Substitutions in an antibody Fv modelled against a Vibrio vulnificus phosphatase

Target phosphatase: MNILFVCSRNKLRSPTGEAVFANSSDMEVRSAGISNDAQVPVSVEDVEWADVIFVMEQSQKSKLIKKFRGQINRQRIICLGIPDIYKYMDPELVEIFKRKVPQYL

Starting Fv: VH: QVQLVQSGAEVKKPGSSVKVSCKASGGSFKINPFSWVRQAPGQGLEWMGGINKIFSEENYAQKFQGRVTITADESSAYMELSSLRSEDTAVYYCATHDPDENILGFAYWGQGTLVTVSS VL: DIQMTQSPSTLSASVGDRVTITCRASQNIDDDLAWYQQKPGKAPNLLIYKASNLHTGVPSRFSGSGSGTEFTLTISSLQPDDLATYYCQQYYVPYTFGQGTKVEVK

Predicted structure:
């Protein structure tokens, strides 16, 4: 199962999600940012590779769907509702990912 | 469309164990996770526990810790309740969410399995 | 475990009445709340998820509201088919059901 975590800049939230699930069996994980100036911008290849895409905020889901309309067909796109207030690998953010992500899988 | 089909009704003696099965079929995605919910006659719904096959994780309601074991294989989940008492007489349901709709409420339920515990 | 308390336990109303059922969580559960309808001898049926979203096929007379610790299920115009027991359920951390509300039609 291929999982893509997406936030705006790919600095804090989405790399934390990737790190939390990096060693999960039967899963491959990536992270990216929806902004053009992100560390790793979301590519067409990332979208086509993904089975499940987790975004942090509803605005990111809307941007992703608009930008990649032609490549989105069977991917599940799920908003986790995680605000932009956490540092990379913040223990509270790690627990939020551990609580929310498995419920959808 | 997901369907959950459970094993048949059972009559058990106090102190014994029961194992109920739940077979999943249908849907566009692999069915996971599974939950077990019971309902004693005339009583409310009670979540017992669940299993996530992808993460190899089980969790149990505190009330059932130590007496319930939930396992799964490729298409089925199992719930075993040990040291049965008369108050364990109930209908036992398996349930899961709808992965095709990304809905976390229990959209799919098995038909229920009546377990009767009597001397 | 998070406790979920429903009120009332039993409710009688006439066809056409507006019916309100409340559910209170012992701690914040955000909007991670579902409502179920259960008729005698049947498995529960999902009505509402994420506090306010109607599940597919649920009549529009059903609605949900609330967040945090206090939640409401409303039936805008009670129908004979709505005679059932209703349960709230949190899915924030290990799941918990409310004790149920039996709705009777006068």
């Amino acid at each position: 199962m291929n999982i893509l975590f997406v936030c705006s800049r790919n600095k804090l939230r989405s790399p934390t999600g990737e790190a939390v699930f990096a060693n999960s069996s039967d899963m491959e994980v990536r992270s990216a940012g929806i902004s053009n100036d992100a560390q790793v911008p979301v590519s067409v290849e990332d979208v086509e590779w993904a089975d499940v895409i987790f975004v942090m905020e509803q605005s990111q889901k809307s941007k992703l769907i608009k930008k990649f309309r032609g490549q989105i067909n069977r991917q599940r796109i799920i908003c986790l509702g995680i605000p932009d207030i956490y540092k990379y690998m913040d223990p509270e953010l790690v627990e939020i990912f551990k609580r929310k992500v498995p419920q959808y899988l | 469309q997901v369907q959950l089909v459970q094993s048949g009704a059972e009559v058990k003696k106090p102190g014994s164990s029961v194992k109920v099965s739940c077979k999943a079929s249908g849907g566009s995605f692999k069915i996971n996770p599974f939950s077990w919910v019971r309902q004693a006659p005339g009583q409310g719904l009670e979540w017992m526990g669940g299993i996530n096959k992808i993460f190899s994780e089980e969790n149990y309601a505190q009330k059932f810790q130590g007496r319930v074991t939930i396992t799964a294989d490729e298409s089925s989940a199992y719930m075993e309740l040990s040291s049965l008492r008369s108050e364990d007489t109930a209908v036992y349901y398996c349930a899961t969410h709808d992965p095709d709709e990304n809905i976390l409420g229990f959209a799919y339920w098995g038909q229920g399995t009546l377990v009767t515990v009597s001397s | 475990d998070i406790q979920m308390t429903q009120s009332p336990s039993t409710l009688s109303a006439s066809v056409g009445d507006r019916v309100t059922i409340t559910c209170r969580a012992s701690q914040n559960i955000d909007d991670d709340l579902a409502w179920y309808q259960q008729k005698p001898g049947k498995a529960p049926n999902l009505l509402i998820y994420k506090a306010s979203n109607l599940h597919t096929g649920v009549p529009s007379r059903f609605s949900g509201s609330g967040s945090g610790t206090e939640f409401t299920l409303t039936i805008s115009s009670l129908q004979p088919d709505d005679l059932a027991t209703y349960y709230c359920q949190q899915y924030y951390v290990p799941y918990t059901f409310g004790q149920g509300t039996k709705v009777e039609v006068k």

The site comprised helical residues Phe21 and Arg99 to Tyr104, strand residues Met1, Met27 and Arg76 to Ile78, and loop residues Asp26, Arg74, Gln75 and Leu105. Binder residues are marked heavy or light, and unmarked residues are the target's; numbering is sequential along each chain. All structures and binding outcomes were computed, and none was measured.

Round 1. Heavy Phe55 to Val, heavy Leu104 to Arg and light Tyr91 to Asn were combined. The original residues lay against Phe21, Met27, Pro102 and Leu105; against Gln103 and Tyr104; and hydrogen-bonded to the Gln103 backbone, respectively. Predicted binding took a large step backward from the starting design. No reliable pose emerged, though lost hydrophobic packing was a plausible cause.

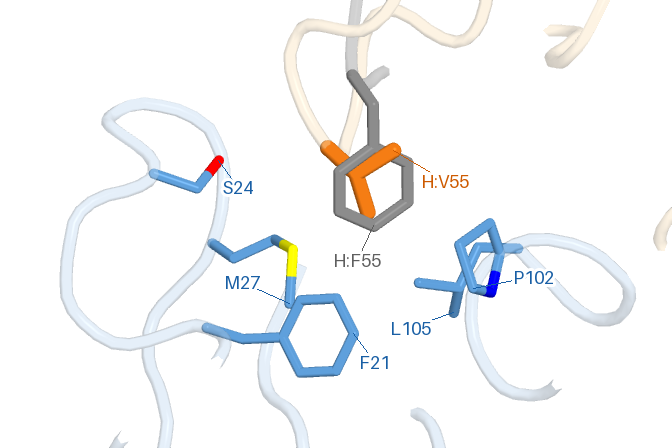
Heavy Phe55 to Val near Phe21, Met27, Pro102 and Leu105, with the old side chain gray, the new orange and target residues blue. In every panel, a dashed line is a polar contact in that particular model; the discussion ignores those that don't recur across predictions.

Round 2. Heavy Phe29 to Tyr and heavy Pro99 to Gln altered residues that met Arg76, by packing and a backbone hydrogen bond respectively. The modelled hold on the target was stronger, and this became the running best. Both kept their contacts, while heavy Tyr29 also hydrogen-bonded to the Arg74 backbone and heavy Gln99 packed against Arg76. Either addition could have helped. Light Asp30 also gained a salt bridge to Arg99.

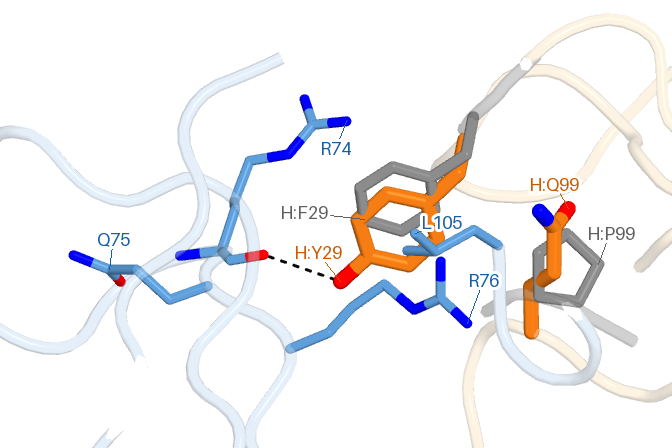
Heavy Phe29 to Tyr and Pro99 to Gln near Arg74 and Arg76.

Round 3. Heavy Ile54 to Asn, Gln99 to Glu and Leu104 to Glu accompanied light Tyr95 to Asn. The old residues touched, in order, Met1 and Leu105; Arg76; Gln103 and Tyr104; and, faintly, Gln103. The variant was expected to bind far worse and could not be placed with confidence. Polar groups at heavy 54 and 104 may have suited these largely nonpolar contacts poorly.

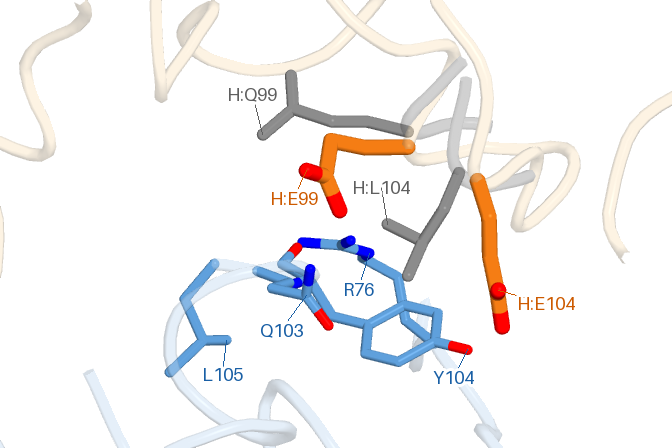
Heavy Gln99 to Glu and Leu104 to Glu, overlaid on the earlier pose, near Arg76, Gln103 and Tyr104.

Round 4. Heavy Pro33 to Gln, heavy Ile54 to Leu and light His55 to Tyr were introduced. Heavy Pro33 had grazed Pro102, Gln103 and Leu105, heavy Ile54 rested on Met1 and Leu105, and light His55 had no lasting contact. Versus the running best, this was the stronger predicted binder and replaced it. Heavy Gln33 hydrogen-bonded to the Pro102 and Gln103 backbones and packed against Leu105. It was the likeliest contributor, since the other two positions gained no contacts.

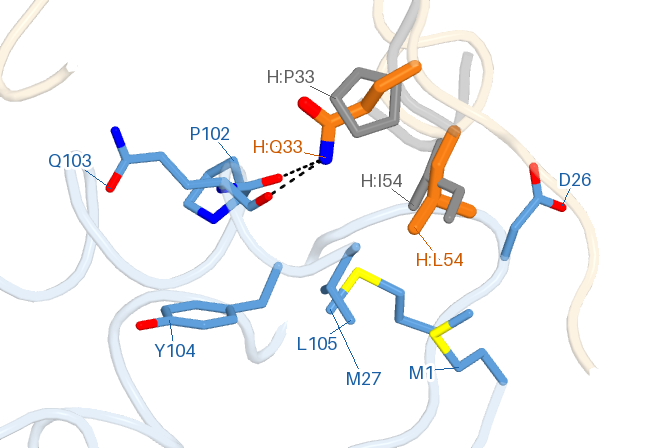
Heavy Ile54 to Leu and Pro33 to Gln near Met1, Pro102, Gln103 and Leu105.

Round 5. Heavy Tyr29 to Phe, Asn52 to Asp and Leu104 to Phe joined light Tyr92 to Ser. Their predecessors contacted Arg74 and Arg76; the Pro102 backbone; Gln103 and Tyr104; and Arg99, respectively. The computed call was greatly weakened binding. Without a dependable pose, the cause remained unresolved, although heavy 29 and 52 each gave up a hydrogen-bond donor.

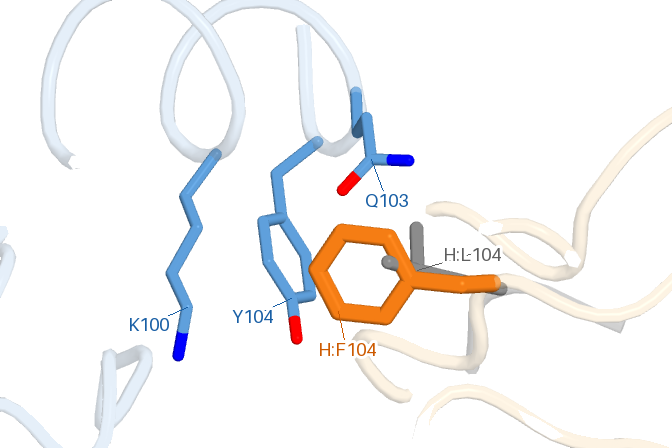
Heavy Leu104 to Phe, overlaid on the earlier pose, near Lys100, Gln103 and Tyr104.

Round 6. The substitutions were heavy Ile31 to Val, Asn32 to Tyr and Asn102 to Asp. Heavy Ile31 had no steady partner, heavy Asn32 hydrogen-bonded to the Leu105 backbone, and heavy Asn102 bonded to Arg76 while packing against it, Ile78 and Tyr104. Predicted binding afterward was weaker. Heavy Asp102 formed a salt bridge with Arg76, but heavy Tyr32 only brushed Met1 and Leu105, and heavy Gln99 stopped packing against Arg76. In this setting, the losses apparently outweighed the charge pairing.

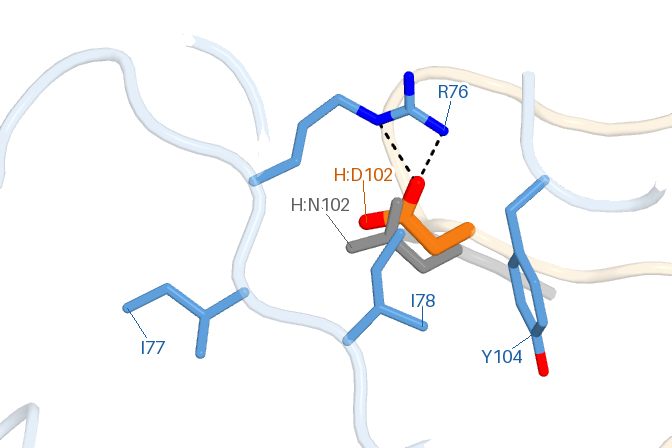
Heavy Asn102 to Asp near Arg76, Ile78 and Tyr104.

Round 7. Heavy Asn32 to Tyr, His97 to Ile, Ile103 to Val and Leu104 to Pro were combined. Heavy Asn32 had bonded to the Leu105 backbone, heavy His97 skimmed Gln103 and Tyr104, heavy Leu104 packed against that pair, and heavy Ile103 had no stable contact. In predicted binding, this was an improvement and became the running best. Heavy Tyr32 settled on Met1, heavy Ile97 on Tyr104 and Leu105, and heavy Pro104 retained its predecessor's partners. Light Asp32 gained a hydrogen bond to Gln103, while heavy Gln33 and Asn52 each lost a bond to the target backbone. Better nonpolar packing, perhaps with a stiffer loop, may have accounted for the gain.

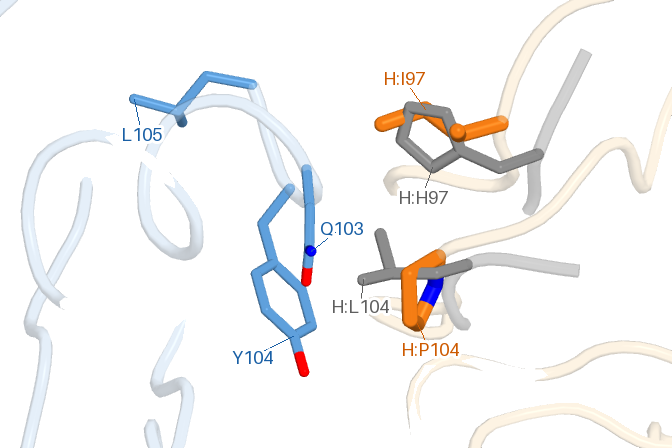
Heavy Leu104 to Pro and His97 to Ile near Gln103, Tyr104 and Leu105.

Round 8. Heavy Phe55 to Tyr changed the ring among Phe21, Met27, Pro102 and Leu105, and light Lys50 to Asp reversed a positive charge near Lys100. The predicted hold was much weaker. Heavy Tyr55 lost Leu105, light Asp50 scarcely reached Tyr104, and heavy Tyr29 left Arg74 and Arg76. The hydroxyl may have fitted the hydrophobic patch poorly, though its effect was not isolated.

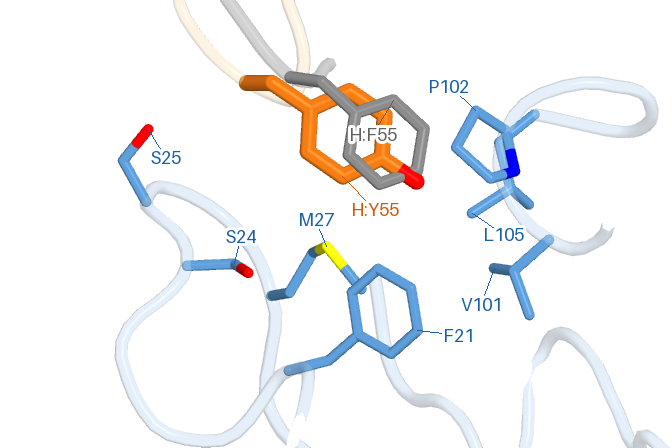
Heavy Phe55 to Tyr near Phe21, Met27, Pro102 and Leu105.

Round 9. Heavy Lys53 to Arg, Glu101 to Arg and Asn102 to Asp replaced, respectively, a residue grazing Asp26, one without steady contact, and one bonded to Arg76 beside Ile78. The variant was expected to bind about as well as the running best, which was retained. Neither new arginine engaged further, and heavy Asp102 exchanged a hydrogen bond for a salt bridge with Arg76, apparently an even trade.

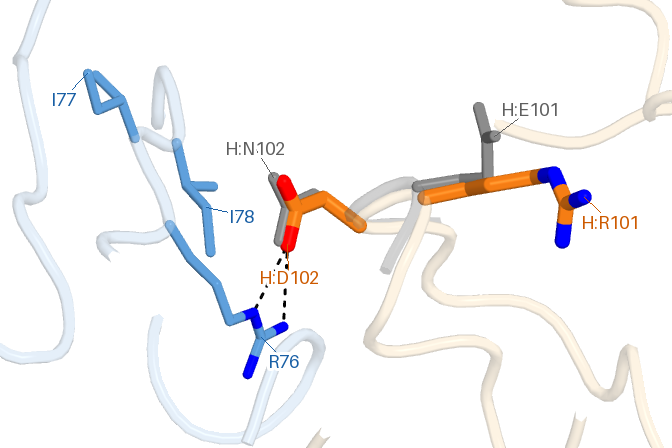
Heavy Asn102 to Asp and Glu101 to Arg near Arg76 and Ile78.

Round 10. Heavy Asn102 to Asp, at the Arg76 and Ile78 contact, was paired with light Pro94 to Leu, which had no lasting partner. This was probably an equally good binder in the model and was not kept. The Arg76 salt bridge returned, and light Leu94 remained unengaged. The cost of stripping water from a carboxylate may have offset the attraction.

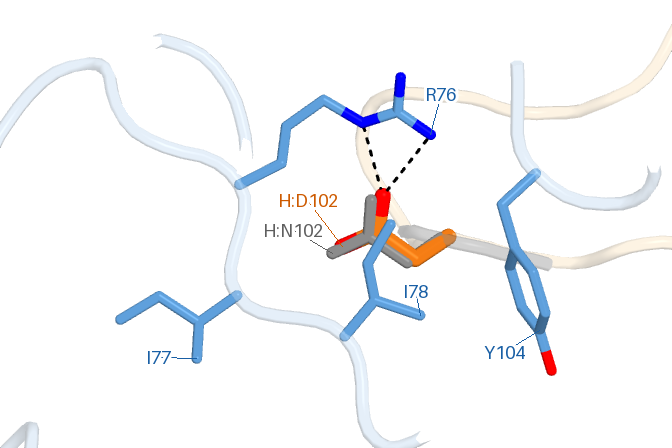
Heavy Asn102 to Asp beside Arg76, Ile77 and Ile78.

Round 11. Heavy Tyr29 to Phe, Lys53 to Ile and Phe55 to Tyr accompanied light Tyr91 to Pro. The old residues met Arg74 and Arg76; Asp26, marginally; the patch around Phe21; and Gln103, respectively. The computed call was weakened binding. Heavy Phe29 disengaged, heavy Tyr55 lost Phe21, and light Pro91 lacked the bond to the Gln103 backbone. Any of these losses could have contributed.

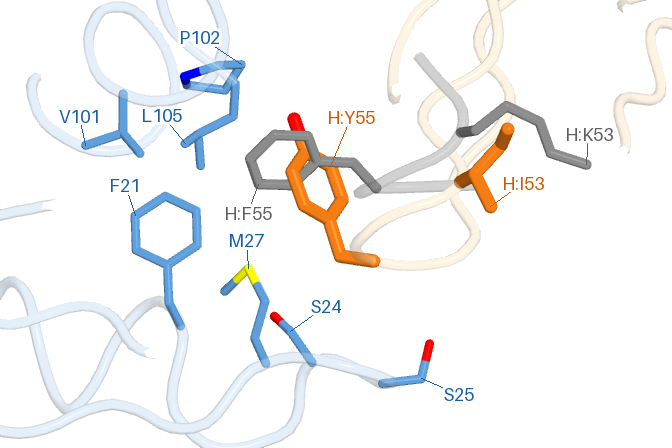
Heavy Phe55 to Tyr and Lys53 to Ile, with Phe21, Met27, Pro102 and Leu105 shown.

Round 12. Heavy Tyr29 to Leu, Tyr32 to Arg and Asn102 to Phe joined light Tyr91 to Val. Previously these positions touched Arg74 and Arg76; Met1; Arg76 and Ile78; and Gln103. Predicted binding was about the same, and the running best stood. Heavy Leu29 and light Val91 largely withdrew, but heavy Phe102 packed against Met1, Val52, Arg76 and Leu105, heavy Arg32 bonded to the Leu105 backbone, and light Asp30 and Asp32 paired with Lys100. Gains seemingly balanced losses.

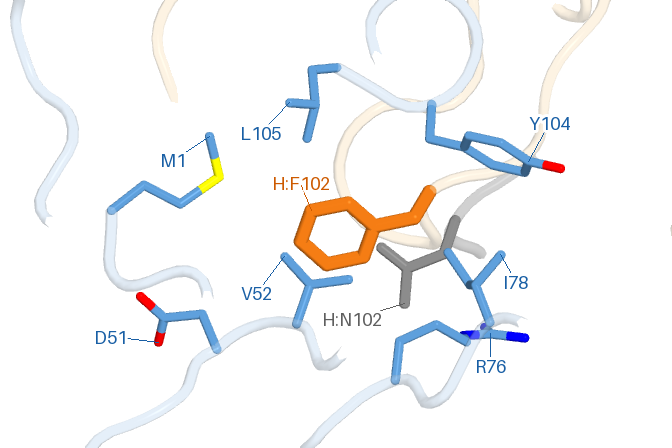
Heavy Asn102 to Phe near Met1, Val52, Arg76 and Leu105, with the old binder overlaid on the new pose.

Round 13. Heavy Lys30 to Pro, heavy Gly105 to Ala and light Val93 to Tyr affected positions without steady target contact. The result was neither a clear predicted gain nor a loss, and was not retained. The replacements also stayed off the target, presumably explaining their tolerance.

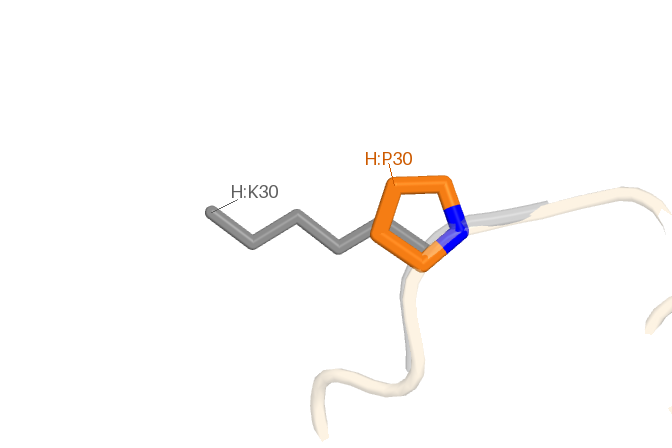
Heavy Lys30 to Pro, with no target residue close enough to show.

Round 14. Heavy Tyr29 to Lys, Gln33 to Thr and Leu54 to Met altered contacts with Arg74 and Arg76; Pro102 and Leu105; and Met1, Asp26, Met27 and Leu105, respectively. The modelled hold was weaker. Heavy Met54 kept its partners, but heavy Lys29 barely reached the arginines, possibly through charge repulsion. The shorter heavy Thr33 bonded to the Leu105 backbone, giving up the Pro102 bond and Leu105 packing.

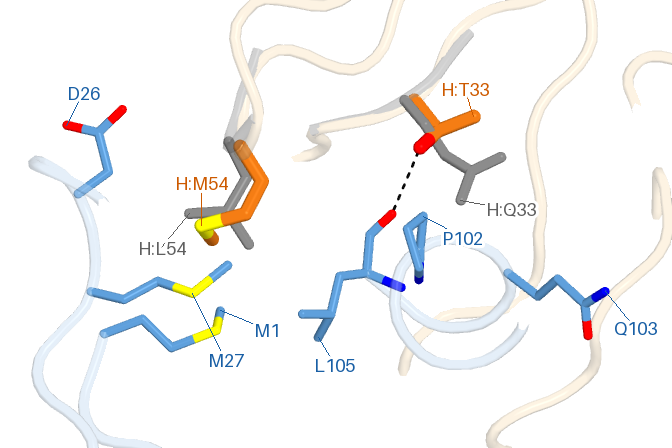
Heavy Leu54 to Met and Gln33 to Thr near Met1, Met27, Pro102 and Leu105.

Round 15. Heavy Asn102 to Asp, beside Arg76 and Ile78, was combined with light Val93 to Thr, at a position lacking steady contact. The variant was expected to bind about equally and was set aside. Light Thr93 stayed unengaged, and the Arg76 salt bridge again brought no evident advantage.

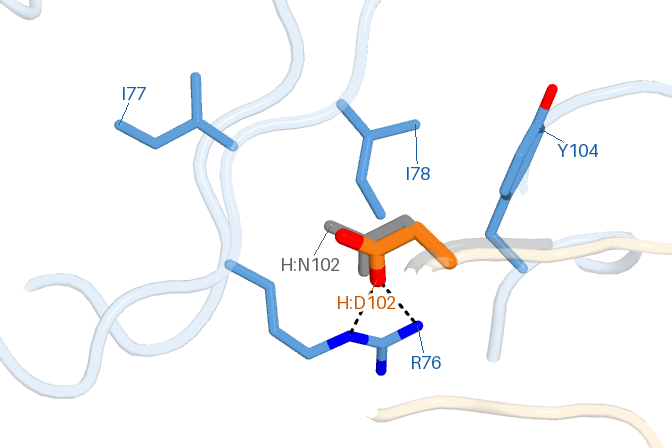
Heavy Asn102 to Asp, with Arg76, Ile78 and Tyr104 shown.

Round 16. Heavy Asn52 to His, Leu54 to Glu and Pro104 to Asn replaced residues that brushed Pro102 and Leu105; covered Met1, Asp26, Met27 and Leu105; and packed against Gln103 and Tyr104. This was a far weaker predicted binder. Heavy His52 and Asn104 added hydrogen bonds, but heavy Glu54 lost Met1 and Leu105 and sat near the like-charged Asp26. The new bonds seemingly could not repay the repulsion and lost hydrophobic contact.

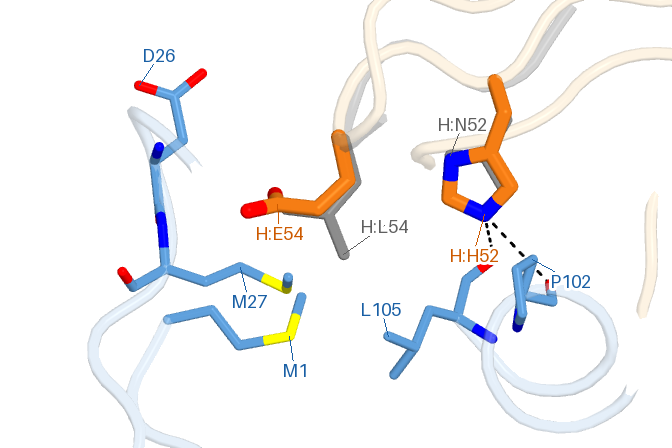
Heavy Leu54 to Glu and Asn52 to His near Asp26, Met27, Pro102 and Leu105.

Round 17. Heavy Leu54 to Tyr changed the residue covering Met1, Asp26, Met27 and Leu105, while heavy Gln99 to Tyr and Asn102 to Thr changed residues hydrogen-bonded to Arg76. The computed call was greatly weakened binding. Heavy Tyr54 kept its partners, heavy Tyr99 moved to Leu105, and heavy Thr102 merely packed against Arg76 and Ile78. Loss of the Arg76 bonds was a plausible cause, alongside lost packing by heavy Tyr32 and Gln33.

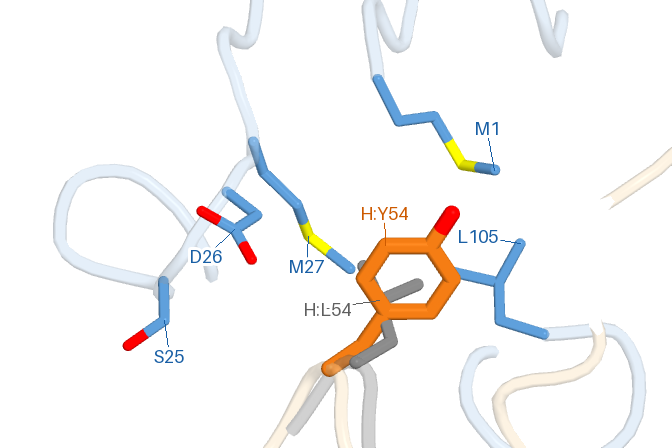
Heavy Leu54 to Tyr near Met1, Asp26, Met27 and Leu105.

The best design came from round 7 and carried the substitutions of rounds 2, 4 and 7. It was predicted to bind far better than the start, with a confidently modelled interface.

Final Fv: VH: QVQLVQSGAEVKKPGSSVKVSCKASGGSYKIYQFSWVRQAPGQGLEWMGGINKLFSEENYAQKFQGRVTITADESSAYMELSSLRSEDTAVYYCATIDQDENVPGFAYWGQGTLVTVSS VL: DIQMTQSPSTLSASVGDRVTITCRASQNIDDDLAWYQQKPGKAPNLLIYKASNLYTGVPSRFSGSGSGTEFTLTISSLQPDDLATYYCQQYYVPYTFGQGTKVEVK

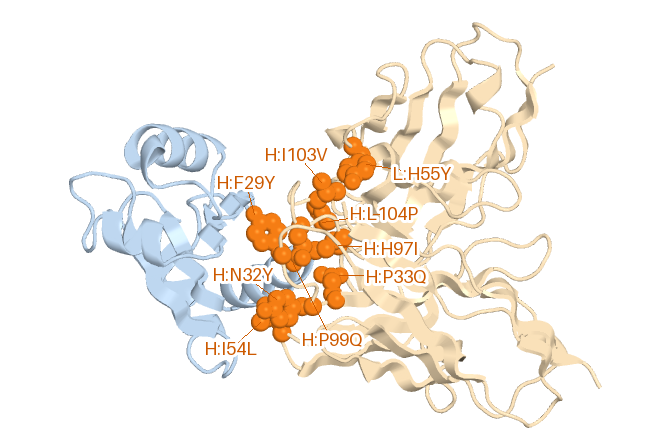
The final complex, with the target pale blue, the binder pale orange and side chains differing from the start as orange spheres.

Because substitutions came in groups, individual preferences remained inferences. The predictions favored nonpolar cover for the surface around Leu105: heavy Phe55 against Phe21, Met27 and Pro102, heavy Leu54 and Tyr32 against Met1, and heavy Ile97 and Pro104 against Tyr104. They also favored neutral hydrogen-bonding side chains, with heavy Gln33 reaching the Pro102 backbone and heavy Tyr29, Gln99 and Asn102 gathered around Arg74 and Arg76. Heavy 102 tolerated Asp, or Phe in a rearranged interface, without predicted gain. Light Asp30 and Tyr92 met Arg99, and light Asp32 and Tyr91 held Gln103. The predictions argued against Val or Tyr at heavy 55, polar or charged residues at heavy 54 and 104, and giving up the Arg76 hydrogen bonds without compensating contacts.